# Reading side-chain swaps in a minibinder for a galactitol-specific IIB protein

The starting design is an 85-residue minibinder that rests two helices against the galactitol-specific IIB component of a Terrabacteria group phosphotransferase system.

Target sequence: MKIVAVCGMGIGTSVLLKMNAEKVLQDLGIDADIEAADIGVARGAAQTAEIVLTSEELAPEIGDVPAEVIVIENFFDLDEIHKKLSAAVR

Starting design: SRIIRIYVVEDKHNKFTIRLEYDEKDKKALEIAKIFVEAIREIVESEEKLSKARVEEIISMMREFAVFMLKKYGAKVEYEYRNLN

The two are predicted to dock like this:
């Protein structure tokens, strides 16, 4: 399973989103590769991904992709990420 | 008291020391704080020297993290950024 994490607010928030999503996937027992990408690369990476984790600001810029686009409102919030990822993979 | 402390110190050689200190019994709050500190560490290790804009981003992230942790978990997060130059 391939997941792309993209945020345009700086490298720190993209890294944070990736690390928190990795923790959630570990807790769910799901084997997935998460790639942190900037918006310039994200649309291409999303073509081969099953899930895109992004911010509300960037979601429209992802555009039409085959992946399920999930908006995370607060990248610090493991409970939000857990709930949304669990729903997407079931 | 339940306090999580994050120390980020830039020394005279532009090297960063990042340390997490806690007297915290909430395992969820601590788990998130550990992930946050590791994210900051990865940022500072990815560049030989951090620009002023990057440092300001780190400080802003620490401020937002402190607000989130208090609001969501009632966990008090104190942070300090110190530039020894």
């Amino acid at each position: 399973m391939k997941i792309v994490a993209v945020c345009g607010m700086g490298i720190g928030t993209s890294v944070l989103l990736k690390m928190n999503a990795e923790k959630v996937l570990q807790d769910l027992g799901i084997d997935a590769d998460i790639e942190a990408a900037d918006i310039g690369v994200a649309r291409g990476a999303a073509q081969t991904a099953e899930i895109v984790l992004t911010s509300e600001e960037l979601a429209p810029e992802i555009g039409d992709v085959p992946a399920e686009v999930i908006v995370i409102e607060n990248f610090f919030d493991l409970d939000e990420i857990h709930k949304k990822l669990s729903a997407a993979v079931r | 008291s339940r306090i999580i402390r994050i120390y980020v110190v830039e020394d005279k050689h532009n090297k960063f020391t990042i340390r997490l200190e806690y007297d915290e019994k909430d395992k969820k709050a601590l788990e998130i704080a550990k992930i946050f500190v590791e994210a900051i560490r990865e940022i500072v290790e990815s560049e030989e020297k951090l620009s002023k804009a990057r440092v300001e981003e780190i400080i802003s992230m620490m401020r937002e993290f402190a607000v989130f942790m208090l609001k969501k978990y009632g966990a008090k997060v104190e942070y300090e950024y110190r530039n020894l130059n």

The binder's first helix runs along target G12, V15, L16, M19 and K23 and reaches L78. Its second helix touches target I11 and G12 and gathers around F76. Binder K28 and K72 face the target's acidic loop end, at D77 and D79.

All structures and binding changes here are computed predictions rather than experimental observations. Every swap is made in the binder and compared with the baseline, the best design so far.

## Trial 1: I43E

Q: I43, in the first helix, lies against target G12. What's the predicted binding outcome of I43E?

A: A large reduction, and the model cannot place the variant reliably. Glycine offers a close approach to bare backbone, which probably suits a nonpolar neighbor better than an acid that must shed its water. The baseline stays.

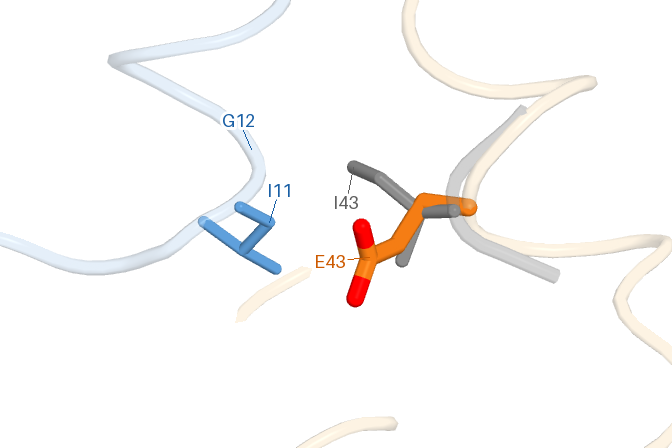
I43E, overlaid on the earlier design's pose near target I11 and G12, with the old side chain gray, the new one orange and target residues blue. Here and below, any dashes link polar atoms that lie close in one sampled model; the text counts only contacts that most of the models share.

## Trial 2: I32Y

Q: I32, in the first helix, touches target L78. Is I32Y predicted to be better, worse or a tie?

A: Better. Tyrosine spreads across target F76, D77 and L78 and hydrogen-bonds to the backbone of L78 and D79. Its broad ring likely covers surface that isoleucine cannot reach. I32Y joins the baseline.

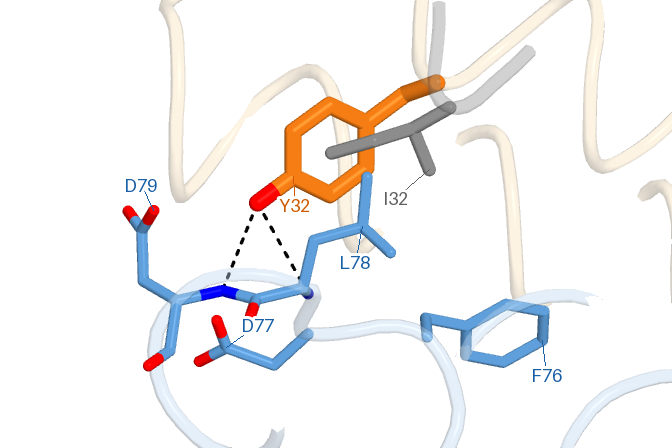
I32Y beside target F76, D77, L78 and D79.

## Trial 3: E57M

Q: E57, in the second helix, contacts target G10 and hydrogen-bonds to the G12 backbone. What's the computed binding verdict on E57M?

A: Unfavorable: much weaker binding. Methionine touches target G12 without the hydrogen bond, and binder E31 loses its salt bridge to target K23. Both losses may contribute in this design. E57 stays.

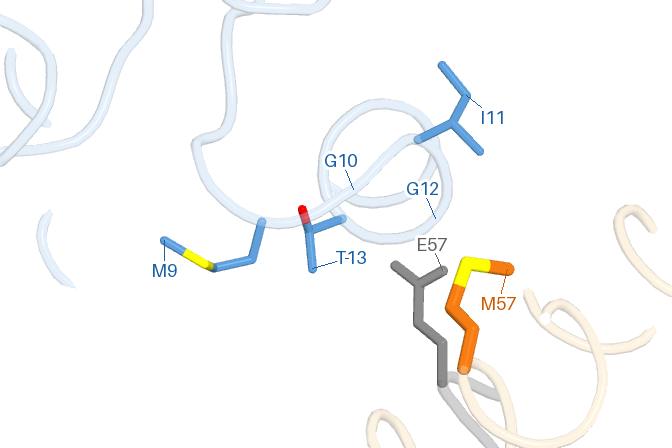
E57M next to the target stretch from M9 to T13.

## Trial 4: A39V, E57I and F68L

Q: A39 touches target L16, E57 meets target G10 and G12, and F68 covers target N74, F76 and D77. Is predicted binding preserved with A39V, E57I and F68L?

A: No, it's greatly reduced, and no dependable binding arrangement emerges. Removing both a hydrogen-bonding acid and an aromatic ring could be costly, but no single swap can be blamed. None is kept.

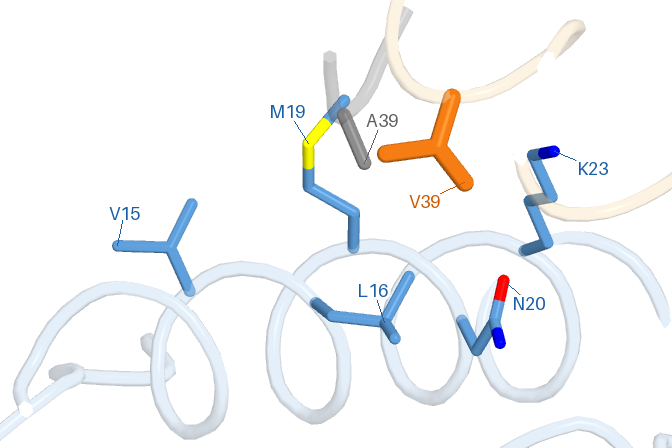
A39V among target V15, L16, M19, N20 and K23.

## Trial 5: K28R

Q: K28, in the first helix, forms a salt bridge with target D79. Does K28R do anything to predicted binding?

A: Yes, it strengthens it. Arginine keeps the bridge and also leans on target L78, while binder E57 gains a hydrogen bond to the target T13 backbone. The longer side chain may add coverage without sacrificing charge. K28R is carried forward.

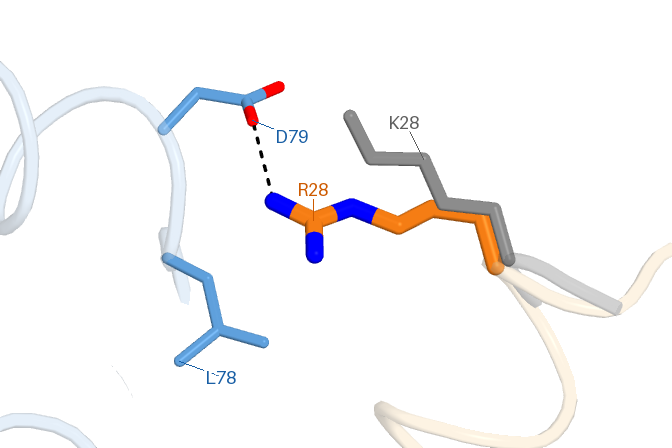
K28R with target L78 and D79.

## Trial 6: E31D, E64M and F68V

Q: E31 pairs with target K23 near D27, E64 touches target F76, and F68 spans target N74, F76 and D77. What's the modelled outcome of E31D, E64M and F68V?

A: A large reduction. D31 only grazes target K23, M64 still meets F76, and V68 retains F76 alone. Binder R28 and Y32 lose contacts too. Shorter side chains probably leave gaps, though their separate effects are unknown. The baseline stands.

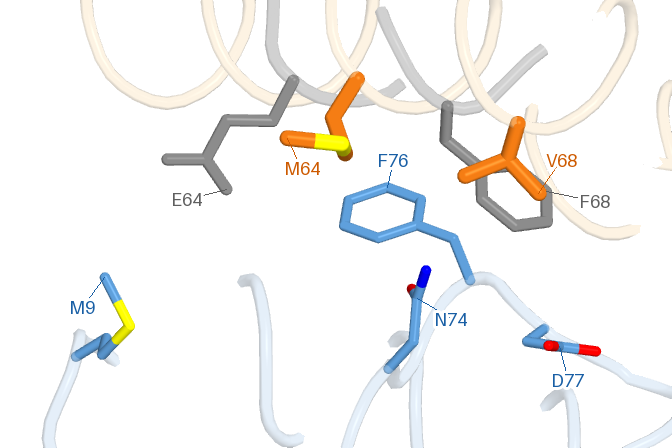
F68V and E64M near target N74, F76 and D77.

## Trial 7: E38K

Q: E38, in the first helix, now just brushes target M19. Which predicted tag fits E38K: better, worse or tie?

A: Tie. Lysine settles against target M19, while the binder's R28 slips from target L78 and its E57 from T13. Tolerating a charge reversal suggests that charge matters little here. The swap is not kept.

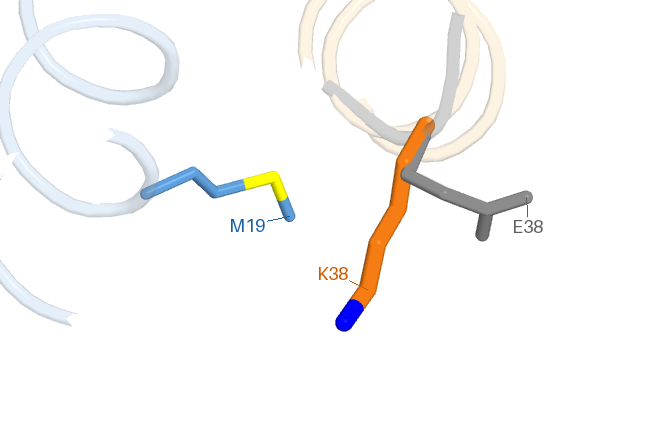
E38K beside target M19.

## Trial 8: R82K

Q: R82, in the third strand, has no lasting contact with the target. What's the predicted verdict on R82K?

A: Indifferent: no real change. Lysine also stays clear of the target, so this conservative swap likely has little to act on. Binder E57's bond to target T13 disappears without evident cost. R82 remains.

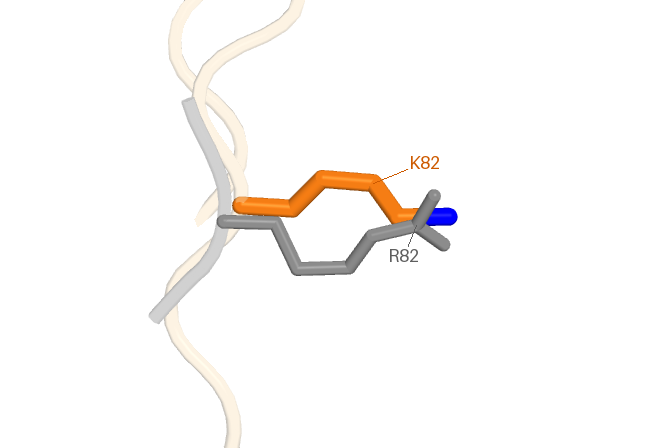
R82K, with no target residue close enough to be drawn.

## Trial 9: I40L, R54Q and Y73F

Q: I40, in the first helix, makes no regular target contact. In the second, R54 skims target I11 and G12, and Y73 skims target D79. Is computed binding preserved with I40L, R54Q and Y73F?

A: Preserved and improved. Q54 rests on target I11, while L40 and F73 stay off the interface. Binder I43 and E57 also engage I11, and Y32 regains its bond to target D79, though contacts with T13 and between R28 and L78 lapse. A closer fit around I11 may help, but credit belongs to the set. All three enter the baseline.

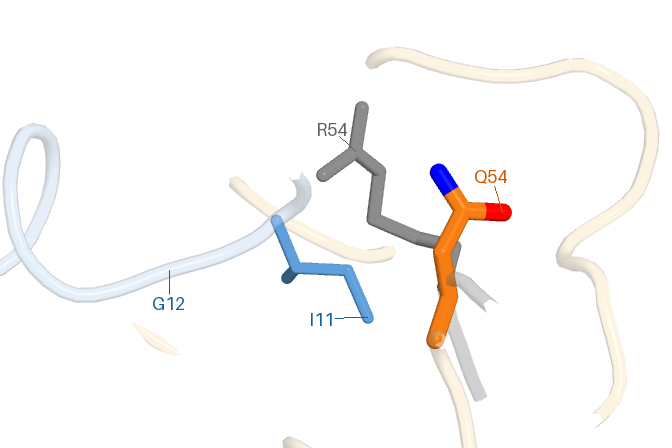
R54Q near target I11 and G12.

## Trial 10: I6T, Y32T and E78T

Q: Binder I6 and E78 lie in strands off the interface. Y32 covers target D77 and L78 and bonds to the L78 and D79 backbone. Do I6T, Y32T and E78T do anything to predicted binding?

A: Yes, they weaken it. T32 hardly reaches target F76 and L78, and binder M61 leaves target L16. The missing ring is the likeliest cause, although the strand swaps could disturb the fold. All are dropped.

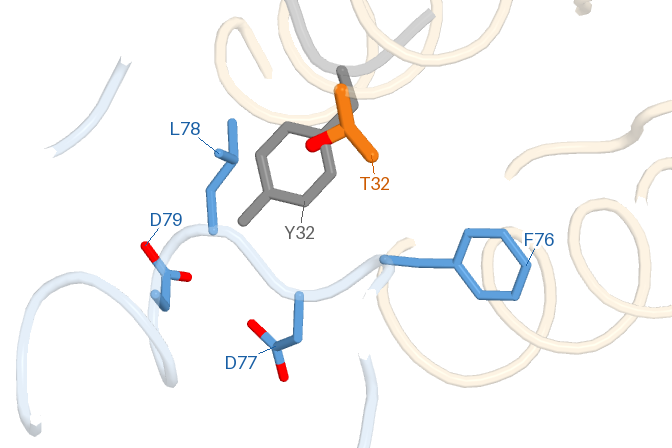
Y32T facing target F76, D77, L78 and D79.

## Trial 11: K72V

Q: K72, in the second helix, forms salt bridges with target D77 and D79. What's the expected binding outcome of K72V?

A: A reduction. Valine makes no persistent target contact, presumably because it lacks both the reach and the charge to engage the aspartates. K72 stays.

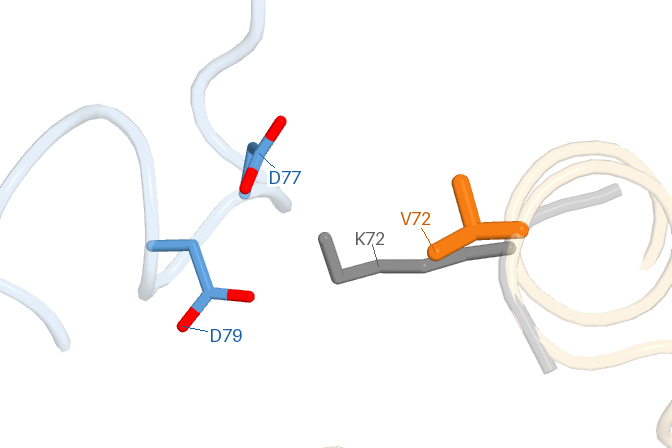
K72V opposite target D77 and D79.

## Trial 12: Y32H

Q: Y32 lies on target D77 and L78, bonding to the backbone of L78 and D79. Tag Y32H's predicted binding as better, worse or tie.

A: Worse. Histidine keeps the packing and the L78 bond but loses the D79 bond. Binder E38 gains contact with target M19, while I43 leaves target I11. A smaller, more polar ring may cover the site less well. Tyrosine is retained.

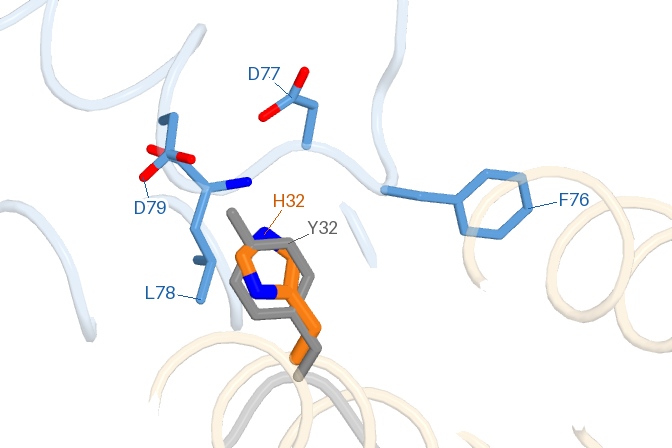
Y32H alongside target F76, D77, L78 and D79.

## Trial 13: E57M

Q: In the present baseline, E57 hydrogen-bonds to the backbone of target I11 and G12. What's the modelled verdict on E57M here?

A: Indifferent: no real change. Methionine again touches target G12 without hydrogen bonding. Binder F36 picks up target L16, and I43 loses target I11. Unlike in trial 3, binder E31 keeps its bridge to target K23, so the swap's cost seems to depend on the surrounding design. E57 stays.

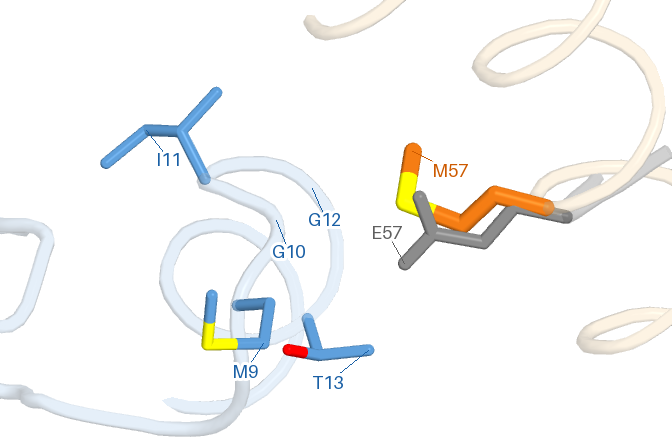
E57M by target G10, I11, G12 and T13.

## Trial 14: E10R, R28K and Y32R

Q: E10 sits in the first strand, off the interface. R28 pairs with target D79, and Y32 holds the target's D77–D79 stretch. Is predicted binding preserved with E10R, R28K and Y32R?

A: No, it's sharply reduced. R10 and K28 make no stable target contact. R32 shifts to target F76 and L78, bonding to the F76 backbone, and binder I35 and I43 lose contacts. Losing the ring and salt bridge together probably hurts, but their shares are unclear. The baseline holds.

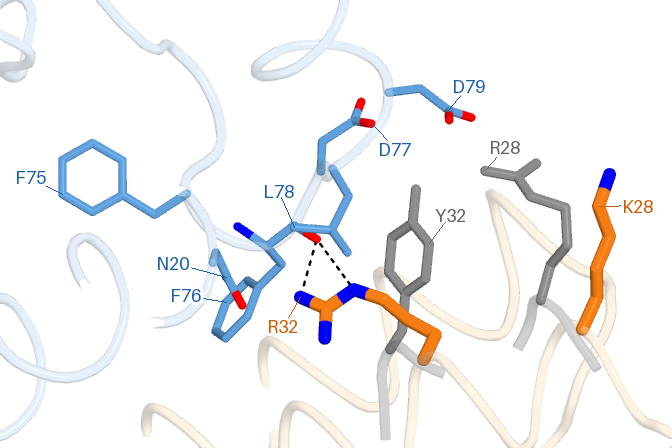
Y32R and R28K near target F76, D77, L78 and D79.

## Trial 15: A39I

Q: A39, in the first helix, touches target L16. Does A39I do anything to computed binding?

A: Yes, it strengthens it. Isoleucine nestles among target V15, L16 and M19, likely filling hydrophobic space that alanine leaves open. Binder E57 regains its bond to target T13, while E31's salt bridge and contacts from I35 and I43 go. This hints that the other swaps in trial 4 drove that loss, though valine is untested alone. A39I joins the baseline.

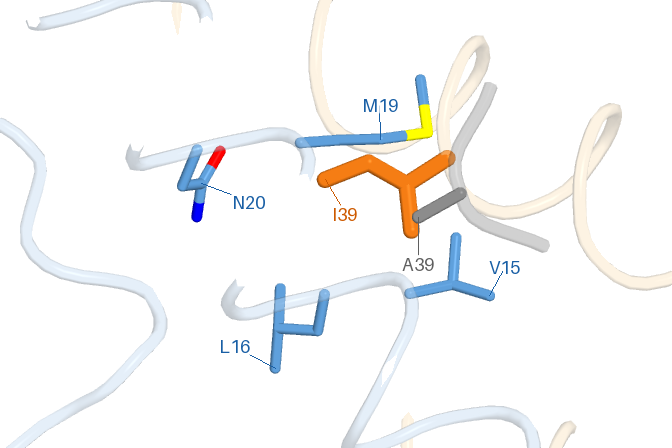
A39I among target V15, L16, M19 and N20.

## Trial 16: Y32W

Q: Y32 still covers target D77 and L78, with backbone bonds to L78 and D79. What's the predicted outcome of Y32W?

A: No meaningful shift. Tryptophan lies across target D77, L78 and D79 without those hydrogen bonds. Its larger surface may compensate for them. The baseline keeps tyrosine.

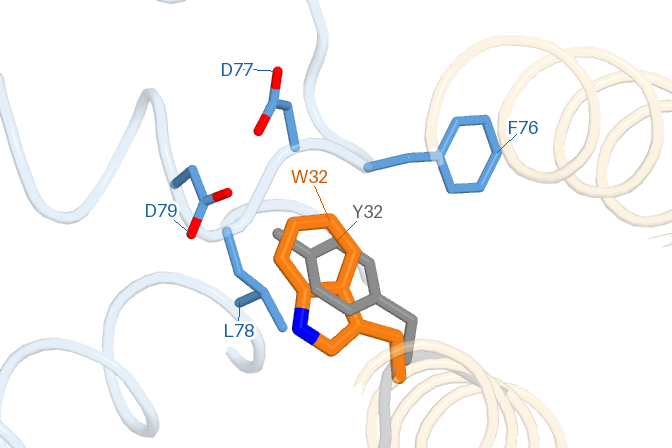
Y32W against target F76, D77, L78 and D79.

## Trial 17: Y32E

Q: Starting from the same tyrosine contacts with target D77, L78 and D79, is Y32E modelled as better, worse or a tie?

A: Worse. Glutamate touches only target L78. It gives up the ring and backbone bonds, and its charge is probably unwelcome near the target's aspartates. The swap is discarded.

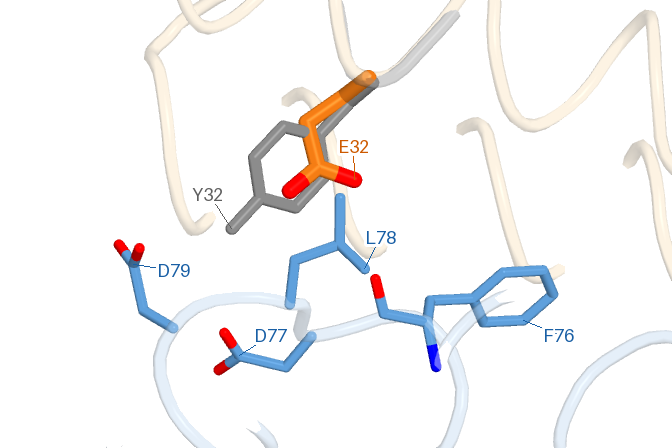
Y32E near target F76, D77, L78 and D79.

## Trial 18: E38H, S46K and F68Y

Q: In the first helix, E38 lightly touches target M19 and S46 grazes target I11. F68 covers target N74, F76 and D77. What's the predicted verdict on E38H, S46K and F68Y?

A: Unfavorable: weaker binding. H38 meets target M19, K46 meets V15, and Y68 keeps phenylalanine's partners. Binder I43 regains target I11, while Y32 loses target D77 and E42 loses V15. These mixed contacts do not clearly explain the decline. None is adopted.

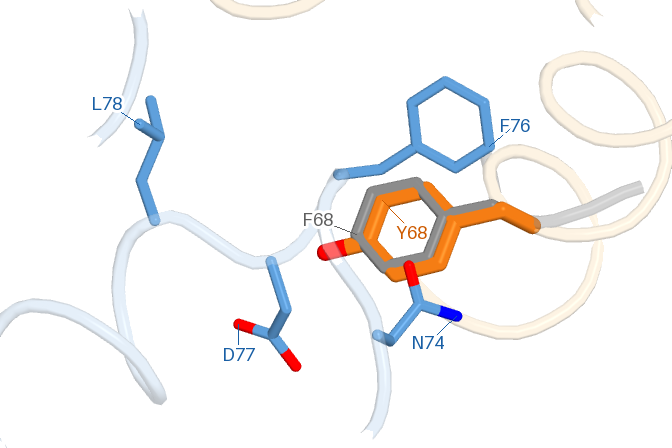
F68Y beside target N74, F76, D77 and L78.

## Trial 19: K72D

Q: K72 bridges target D77 and D79 and lies against D79. Is predicted binding preserved in K72D?

A: No, it's greatly reduced, and the variant's placement is uncertain. Where valine merely removes the attraction, aspartate probably adds repulsion. K72 stays.

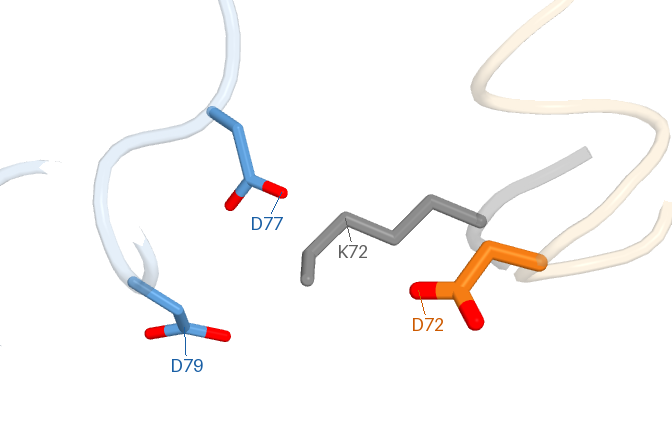
K72D, overlaid on the earlier design's pose near target D77 and D79.

## The resulting design

The best design comes from trial 15 and carries K28R, I32Y, A39I, I40L, R54Q and Y73F. It is predicted to bind far better than the start, with a confidently modelled interface.

Final sequence: SRIIRIYVVEDKHNKFTIRLEYDEKDKRALEYAKIFVEILREIVESEEKLSKAQVEEIISMMREFAVFMLKKFGAKVEYEYRNLN

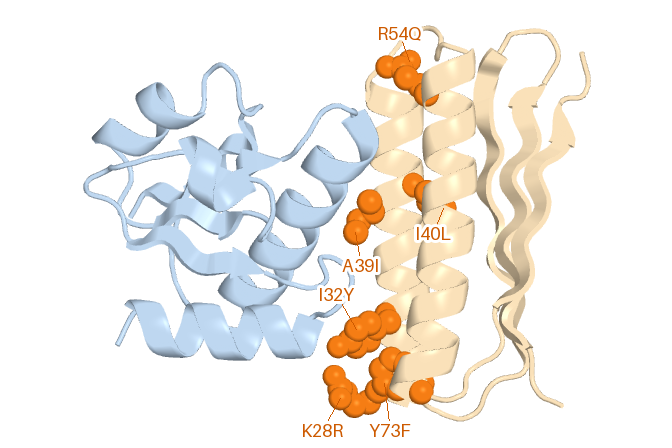
The whole final complex, with the target pale blue, the binder pale orange and side chains that differ from the start as orange spheres.

## What this target wants

Around target D77–D79, the predictions favor positive charge and a large aromatic ring: arginine at binder position 28, lysine at 72, and tyrosine or tryptophan at 32. Histidine or glutamate at 32 and valine at 72 lower predicted binding, and aspartate at 72 lowers it severely.

Target F76 is surrounded by binder F36, E64, F65 and F68. Keeping F68 looks prudent, although its replacements appear only alongside other swaps.

Along target G12, V15, L16 and M19, the predictions favor nonpolar packing, with isoleucine at binder positions 39 and 43 and no acid at 43. Nearby, binder Q54 contacts target I11, and E57 bonds to the I11–T13 backbone. Glutamate is the safer choice at 57, since methionine ties in one design and fares far worse in another. Binder positions 38 and 82 appear more forgiving.